Client: The target is an inositol monophosphatase family protein from Actinomyces: MSAGGGSVTPEPSDGPTSSACLEELLACGVAAVRQAAAFALNPGEELRVEAKAHRNDLVTQVDRGVEERIAGHLEATGVPIHGEEAHRVEDFETYRGRAWVLDPIDGTLNYVATHRDWAISLALVDDGAPTVAVLADPVADRLYTAIRGRGAWVQP

The starting minibinder is: MEEKISDEQREKLIQRAERILEEIANGKASPEKVAALYSVLLIISAAVNNDDSFMEKIRKKLK

This is the structural model for those sequences.
Amino acid sequence: MSAGGGSVTPEPSDGPTSSACLEELLACGVAAVRQAAAFALNPGEELRVEAKAHRNDLVTQVDRGVEERIAGHLEATGVPIHGEEAHRVEDFETYRGRAWVLDPIDGTLNYVATHRDWAISLALVDDGAPTVAVLADPVADRLYTAIRGRGAWVQP
Amino acid sequence: MEEKISDEQREKLIQRAERILEEIANGKASPEKVAALYSVLLIISAAVNNDDSFMEKIRKKLK
């Protein structure tokens, strides 16, 4: 058994801002969000709802579970994650590097009350500007992706 | 099987961005909400860039 030769071997570019690097980070983000979306659709137990700063600012164990799952999946990227619950980039508003930023359940009130019109939102920001986006609408079975300057797509 | 974002899907994304902006204006600004807005806006803006029907119209006018 032999591979077909060695006519194609090196990657063309692999810098942190190259298109190959962003495509790899996008793929990681998609995988992270997909497994977290599956959990959010079927968390396996009753919701435990808490009010945060005021009554309409809700959180559940699903928000925390989504954040934990995505953060765990993205750890291998070496890019820090800023989440809502347990994960934080210090001085995020002045942070100049790359970071994942996560809203684990955008629309937690809707998640709890109607079970629709909520989303999982993940972005890769670099020097304060978004470069990769992954947005899941799991009830609609849609996952939206984008890379700055390259286009946007949707898939089930 | 990735597809281009339809006009209907884009309109729903715009509506989501509007809801996030209302939350921010009503005092729920946080880095997470700003990130959610960044995600939606990046998707909307990138979808305009790869709209093949717009590019096809431009090409026809240049002939």
């Amino acid at each position: 058994m032999s591979a077909g030769g060695g006519s194609v071997t090196p990657e063309p570019s692999d810098g942190p801002t190259s298109s190959a690097c962003l495509e790899e980070l996008l793929a990681c983000g998609v995988a992270a969000v997909r497994q977290a979306a599956a959990f959010a659709l079927n968390p396996g137990e009753e919701l435990r709802v808490e009010a945060k700063a005021h009554r309409n600012d809700l959180v559940t164990q699903v928000d925390r579970g989504v954040e934990e799952r995505i953060a765990g999946h993205l750890e291998a990227t070496g890019v820090p994650i800023h989440g809502e619950e347990a994960h934080r980039v210090e001085d995020f508003e002045t942070y100049r590097g790359r970071a994942w930023v996560l809203d684990p359940i955008d629309g937690t009130l809707n998640y709890v009350a109607t079970h629709r019109d909520w989303a999982i939102s993940l972005a890769l920001v670099d020097d304060g500007a978004p470069t990769v986006a992954v947005l899941a609408d799991p009830v609609a079975d849609r996952l939206y992706t984008a890379i700055r300057g390259r286009g946007a797509w949707v898939q089930p | 099987m990735e597809e281009k974002i339809s006009d209907e899907q884009r309109e729903k994304l715009i509506q989501r961005a509007e809801r996030i902006l209302e939350e921010i204006a009503n005092g729920k600004a946080s880095p997470e909400k700003v990130a959610a807005l960044y995600s939606v806006l990046l998707i909307i803006s990138a979808a305009v860039n790869n709209d093949d029907s717009f590019m096809e119209k431009i090409r026809k006018k240049l002939k």

Consultant: Every structure and binding change here comes from computation, not observation.

Client: Is there any predicted binding penalty from changing the binder's glutamate 32 to aspartate and isoleucine 43 to lysine?

Consultant: Yes, a large one, and the binder has no reliable placement. Its Ile43 normally rests against target Ala133, Leu135, Tyr144 and Ala146, where a buried charge is probably costly. Shortening binder Glu32, near target Glu84, may also contribute.

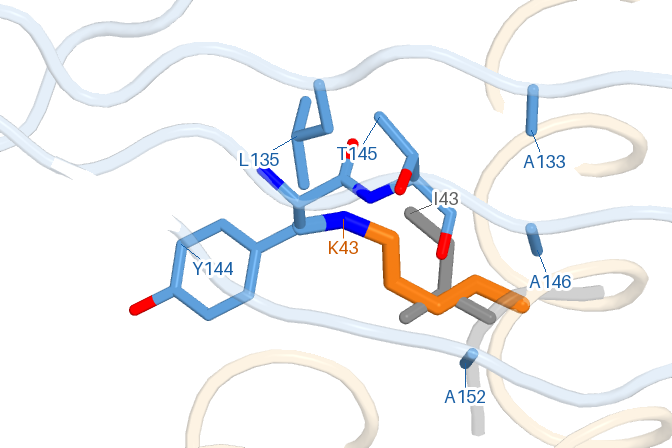
Binder isoleucine 43 to lysine, with the old side chain gray, the new orange, and target residues including Ala133, Leu135 and Tyr144 blue. These views use one predicted model apiece and draw its polar contacts as dashes; the text counts only contacts that most of the models share.

Client: Is predicted binding lower or higher after glutamate 3 to phenylalanine, serine 39 to leucine and isoleucine 43 to phenylalanine?

Consultant: Much lower, with no dependable pose. Binder Ser39 normally hydrogen-bonds to the backbone of target Leu122. Extra bulk there and at 43 may crowd the second helix off the target's strands.

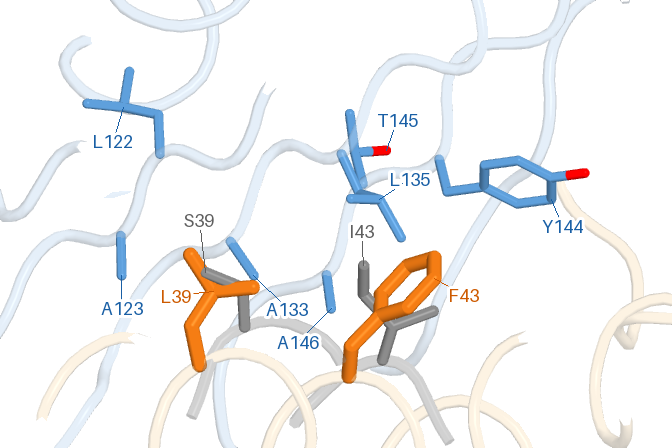
Binder isoleucine 43 to phenylalanine and serine 39 to leucine, near target Leu122, Ala133 and Tyr144.

Client: Should leucine 13 to lysine, lysine 28 to arginine and asparagine 50 to isoleucine go into affinity maturation?

Consultant: No; they seem to undermine predicted binding badly, leaving the pose uncertain. Arginine preserves the charge near target Asp57, but binder Leu13 turns charged beside target Tyr144, and isoleucine cannot reproduce binder Asn50's hydrogen bond to target Ala152.

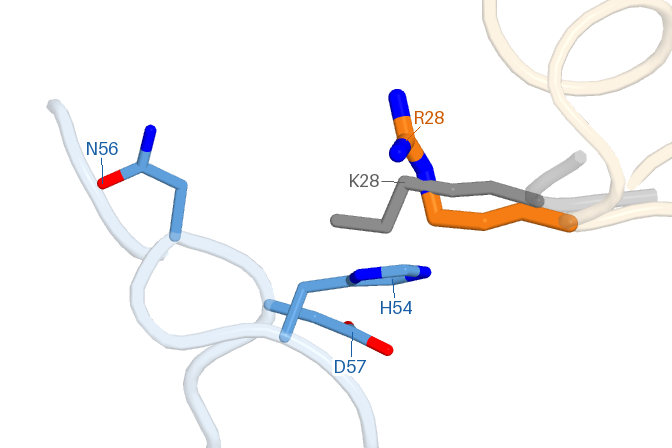
Binder lysine 28 to arginine, near target His54, Asn56 and Asp57.

Client: True or false: glutamine 9 to lysine, isoleucine 20 to glutamine and leucine 42 to valine weaken predicted binding.

Consultant: True, greatly, and no convincing complex forms. Binder Gln9 normally meets target Tyr144, and Leu42 reaches target Pro130 and Ala146. Binder Ile20 hardly contacts the target, so it may instead support the fold. The cause is unresolved.

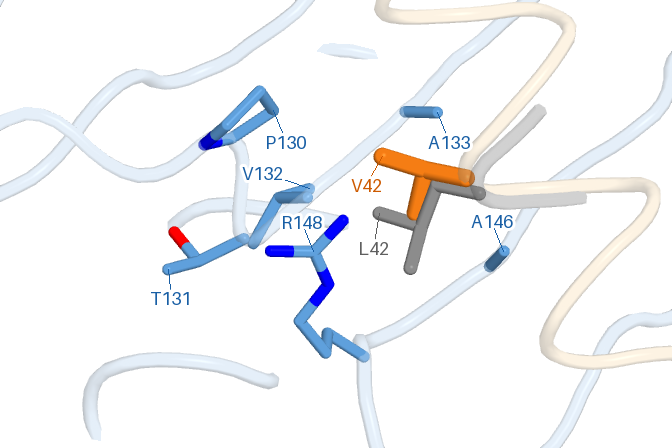
Binder leucine 42 to valine, near target Pro130, Ala146 and Arg148.

Client: Do isoleucine 5 to proline, proline 31 to isoleucine and tyrosine 38 to leucine favour binding or disfavour it?

Consultant: Neither, the prediction suggests. Binder Pro5 retains target Tyr144, Ala152 and Trp153 but loses Val154, while Ile31 adds target His82 and Leu38 still meets target Pro130. We keep the starting design.

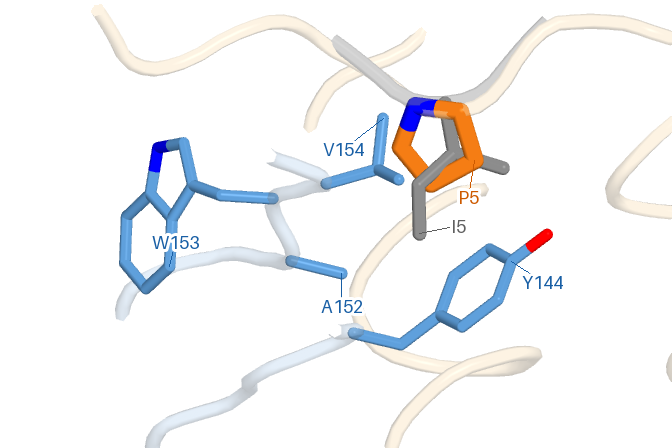
Binder isoleucine 5 to proline, near target Tyr144, Trp153 and Val154.

Client: Any penalty from arginine 16 to tyrosine, leucine 42 to histidine and asparagine 50 to serine?

Consultant: Yes, a predicted penalty, with the pose in doubt. Tyrosine cannot form binder Arg16's salt bridge to target Asp106, and serine may be too short to reach target Ala152. Histidine's share is unknown.

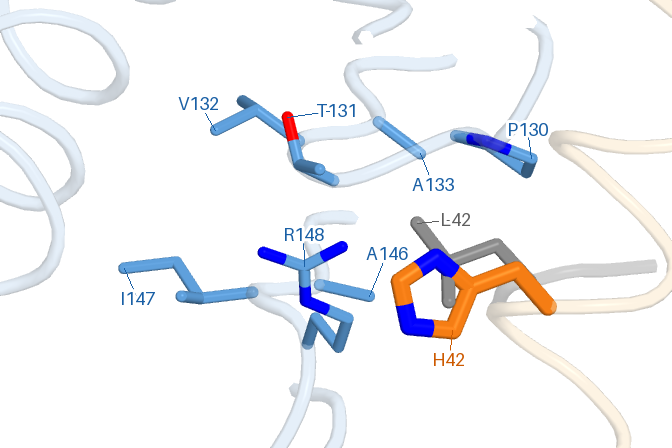
Binder leucine 42 to histidine, near target Pro130, Val132 and Ala146.

Client: Is binding lower or higher after lysine 4 to arginine, lysine 28 to glutamate and leucine 42 to threonine?

Consultant: Essentially the same in the model, so the running best stands. Binder Arg4 still meets target Trp153, Glu28 loses the hydrogen bond to target Asn56, and Thr42 trades leucine's broad contacts for target Ala133. A large side chain at 42 appears dispensable.

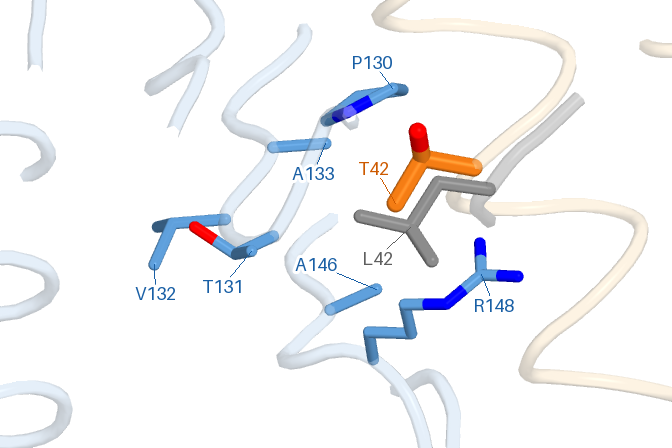
Binder leucine 42 to threonine, near target Pro130, Ala133 and Ala146.

Client: Should we adopt tyrosine 38 to aspartate and alanine 46 to valine?

Consultant: No; predicted binding drops. Binder Asp38 still meets target Pro130, and Val46 target Gly151 and Ala152, so contacts don't explain it. Charge beside a nonpolar proline, or valine's poor fit in helices, might.

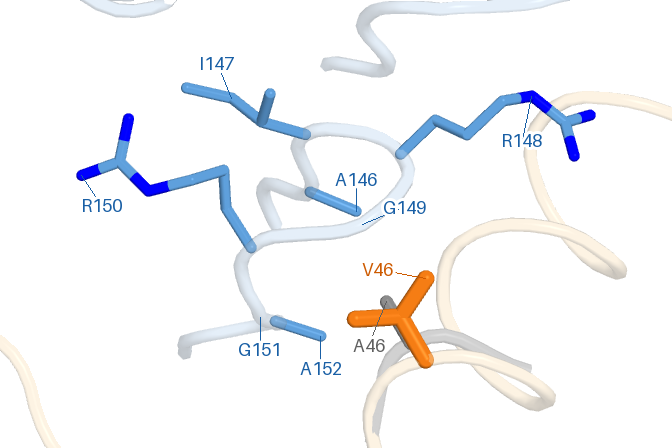
Binder alanine 46 to valine, near target Gly151 and Ala152.

Client: True or false: alanine 36 to leucine and alanine 47 to glutamate weaken binding.

Consultant: False; predicted binding barely shifts, and neither is kept. Binder Leu36 reaches target Val101, Asp103 and Ser121, more than alanine does, but binder Lys33 loses its salt bridge to target Asp106, perhaps offsetting that. Binder Glu47 finds no lasting partner.

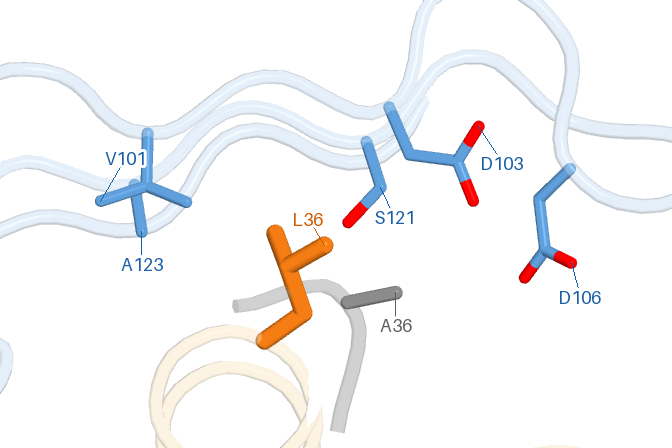
Binder alanine 36 to leucine, near target Val101, Asp103 and Ser121.

Client: Do lysine 12 to tryptophan, leucine 42 to threonine and alanine 46 to glutamate favour binding or disfavour it?

Consultant: They strongly favour predicted binding, making this variant the running best. Binder Lys12 has no stable partner, whereas tryptophan lies against target Leu135, Asp137 and Tyr144. Binder Glu46 reaches beyond alanine to hydrogen-bond with the backbone of target Gly149, Arg150 and Gly151; a loop's backbone NH groups often suit a carboxylate. Binder Thr42 again meets target Ala133. Since it also appears in the earlier neutral variant, the other two are likelier contributors, though neither is isolated.

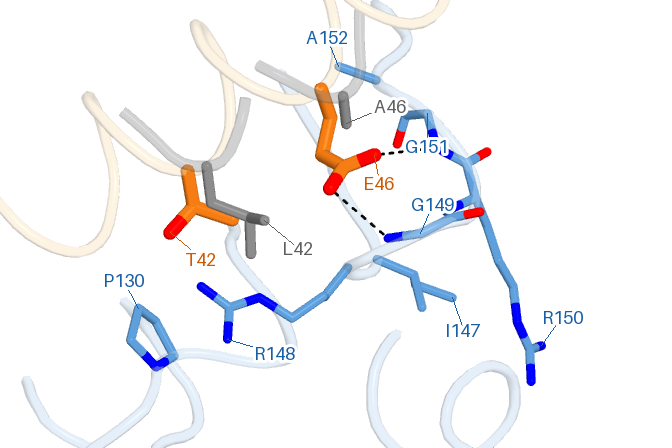
Binder alanine 46 to glutamate and leucine 42 to threonine, near target Pro130, Gly149, Arg150 and Gly151.

Client: Any penalty from tyrosine 38 to leucine and serine 39 to alanine?

Consultant: None; it's a predicted bonus, and both carry forward. Binder Leu38 keeps target Pro130 but loses Val125. Binder Ala39 stays against target Ser121 without serine's hydrogen bonds to the backbone of Leu122 and Val134. Lost contacts don't explain a gain, though alanine may stabilise the helix and avoid burying a hydroxyl.

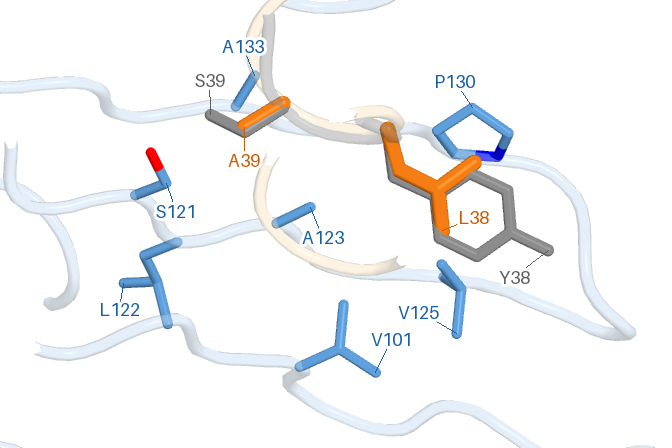
Binder serine 39 to alanine and tyrosine 38 to leucine, near target Ser121, Leu122 and Pro130.

Client: Is binding lower or higher after glutamate 2 to lysine, lysine 4 to arginine and valine 40 to leucine?

Consultant: Higher, as modelled, and all three join the running best. Binder Lys2 keeps target Trp153 but loses Gln155, and Arg4 remains peripheral. Binder Leu40 meets target Leu135, as valine does. It may fit better there, and binder Glu23 no longer sits by the like-charged target Asp106, but the contacts give no clear answer.

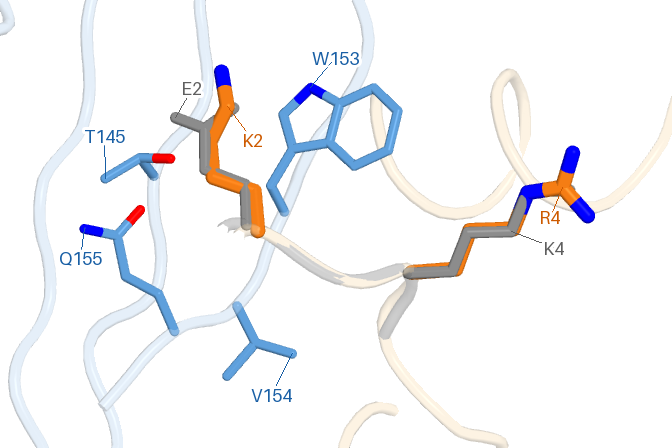
Binder glutamate 2 to lysine and lysine 4 to arginine, near target Trp153, Val154 and Gln155.

Client: Should lysine 28 to glutamate and valine 34 to methionine go into affinity maturation?

Consultant: They're optional; predicted binding seems unaffected, so we leave them out. Binder Lys28 only brushes target Asn56, and neither new residue holds a contact.

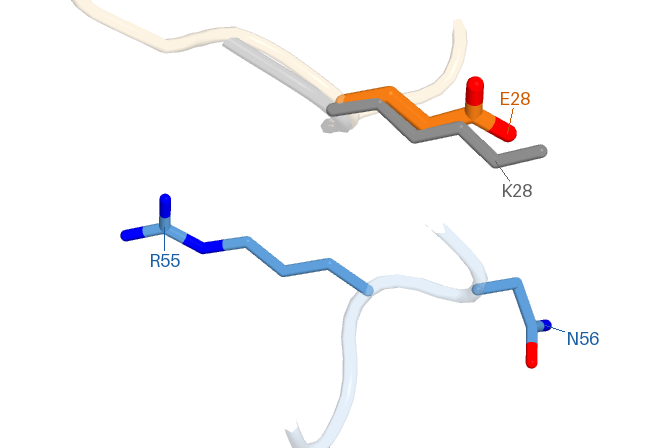
Binder lysine 28 to glutamate, near target Arg55 and Asn56.

Client: True or false: alanine 36 to arginine and leucine 40 to methionine weaken binding.

Consultant: True, predicted binding is far weaker. Binder Arg36 adds salt bridges to target Asp103 and Asp106, which alanine merely touches, but Met40 only grazes target Leu135. Those salt bridges may not repay the cost of burying arginine and loosening the hydrophobic contact.

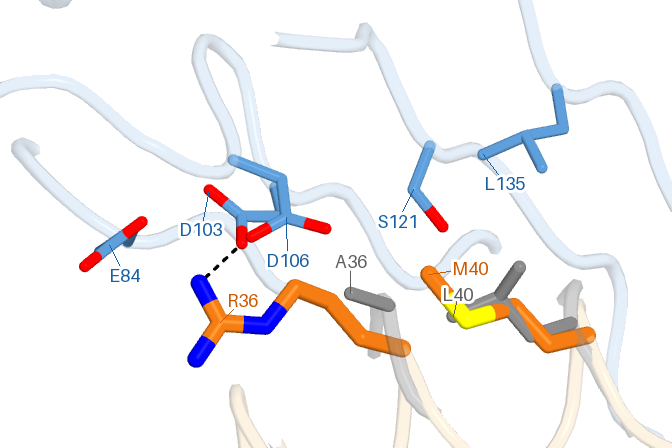
Binder alanine 36 to arginine and leucine 40 to methionine, near target Asp103, Asp106 and Leu135.

Client: Do proline 31 to asparagine and leucine 40 to glutamine favour binding or disfavour it?

Consultant: They strongly disfavour predicted binding. Binder position 31 goes from no regular contact to skimming target His82. Binder Gln40 gains a hydrogen bond to target Asp106 but puts a polar amide against Leu135, which I suspect matters more.

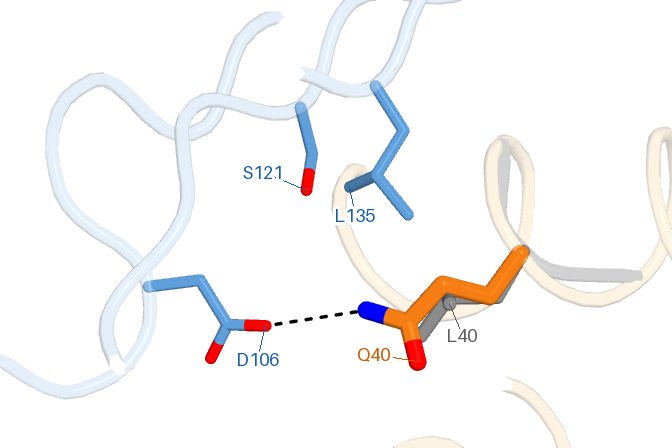
Binder leucine 40 to glutamine, near target Asp106, Ser121 and Leu135.

Client: Any penalty from proline 31 to valine, alanine 36 to serine and leucine 41 to alanine?

Consultant: None predicted, and no bonus either, so the running best stays. Binder Ser36 adds hydrogen bonds to target Asp103 and Ser121, perhaps only replacing bonds to water. Binder Val31 lightly touches target Phe92, and position 41 remains unengaged.

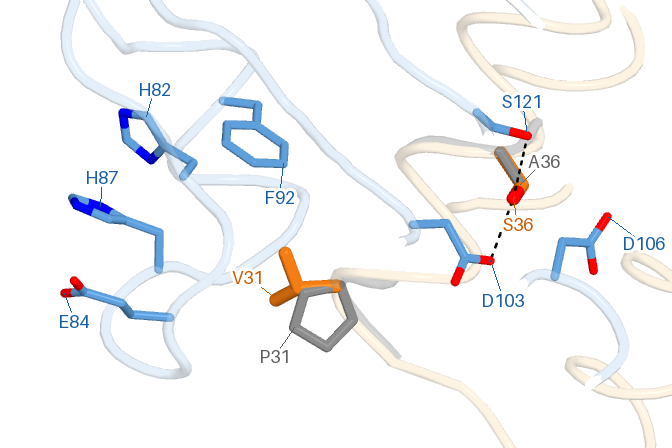
Binder alanine 36 to serine and proline 31 to valine, near target Phe92, Asp103 and Ser121.

Client: Is binding lower or higher after glutamate 3 to tyrosine, isoleucine 5 to glutamine and glutamine 9 to glutamate?

Consultant: Far lower in the prediction. Binder Tyr3 keeps the backbone hydrogen bond with target Val154, and Glu9 gains a salt bridge to target Arg142. Binder Gln5 hydrogen-bonds to target Ala152 but loses Trp153. Since nonpolar proline appears tolerated at 5, polarity beside target Tyr144 and Val154 is a plausible cost.

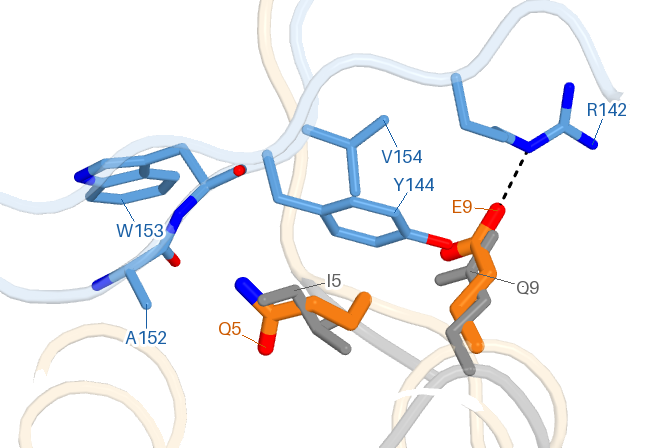
Binder isoleucine 5 to glutamine and glutamine 9 to glutamate, near target Arg142, Tyr144 and Trp153.

Client: Should we adopt leucine 40 to phenylalanine and glutamate 46 to asparagine?

Consultant: No; they seem to undermine predicted binding severely. Shorter, uncharged binder Asn46 keeps the hydrogen bond to target Gly149 but loses those to Arg150 and Gly151. Binder Phe40 still meets target Leu135, while binder Arg16 loses its salt bridge to target Asp117. Either substitution could be responsible.

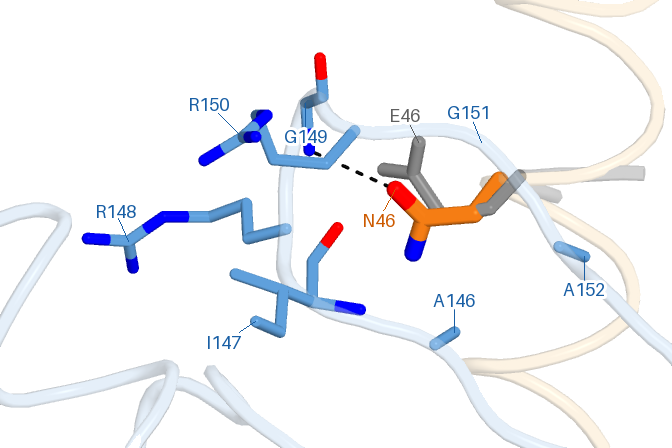
Binder glutamate 46 to asparagine, near target Gly149, Arg150 and Gly151.

Client: Which design is best overall?

Consultant: The one carrying Lys2, Arg4, Trp12, Leu38, Ala39, Leu40, Thr42 and Glu46, which is predicted to bind far better than the start: MKERISDEQREWLIQRAERILEEIANGKASPEKVAALLALLTIISEAVNNDDSFMEKIRKKLK

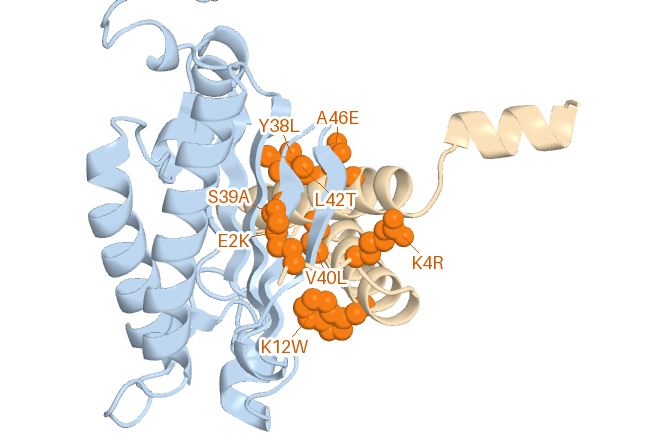
The final complex, with the target pale blue, the binder pale orange and side chains that differ from the start as orange spheres.

Client: What does this target want from a binder?

Consultant: The predictions favour hydrophobic cover for target Ala133, Leu135 and Tyr144, supplied by binder Ile5, Trp12, Leu13, Leu40 and Ile43, with binder Leu38 on target Pro130. Around that core, they favour binder Glu46 against the target's Gly149 to Gly151 backbone, Arg16 paired with target Asp106 and Asp117, and Asn50 bonded to target Ala152. Small residues suit binder positions 39 and 42, while 28 and 31 look fairly tolerant.

Because substitutions come in groups, individual roles remain inferences. Still, the predictions argue against polar or charged residues at binder positions 5, 13, 40 and 43, bulk at 39, phenylalanine at 40 or 43, and trading hydrophobic fit for an extra salt bridge or hydrogen bond.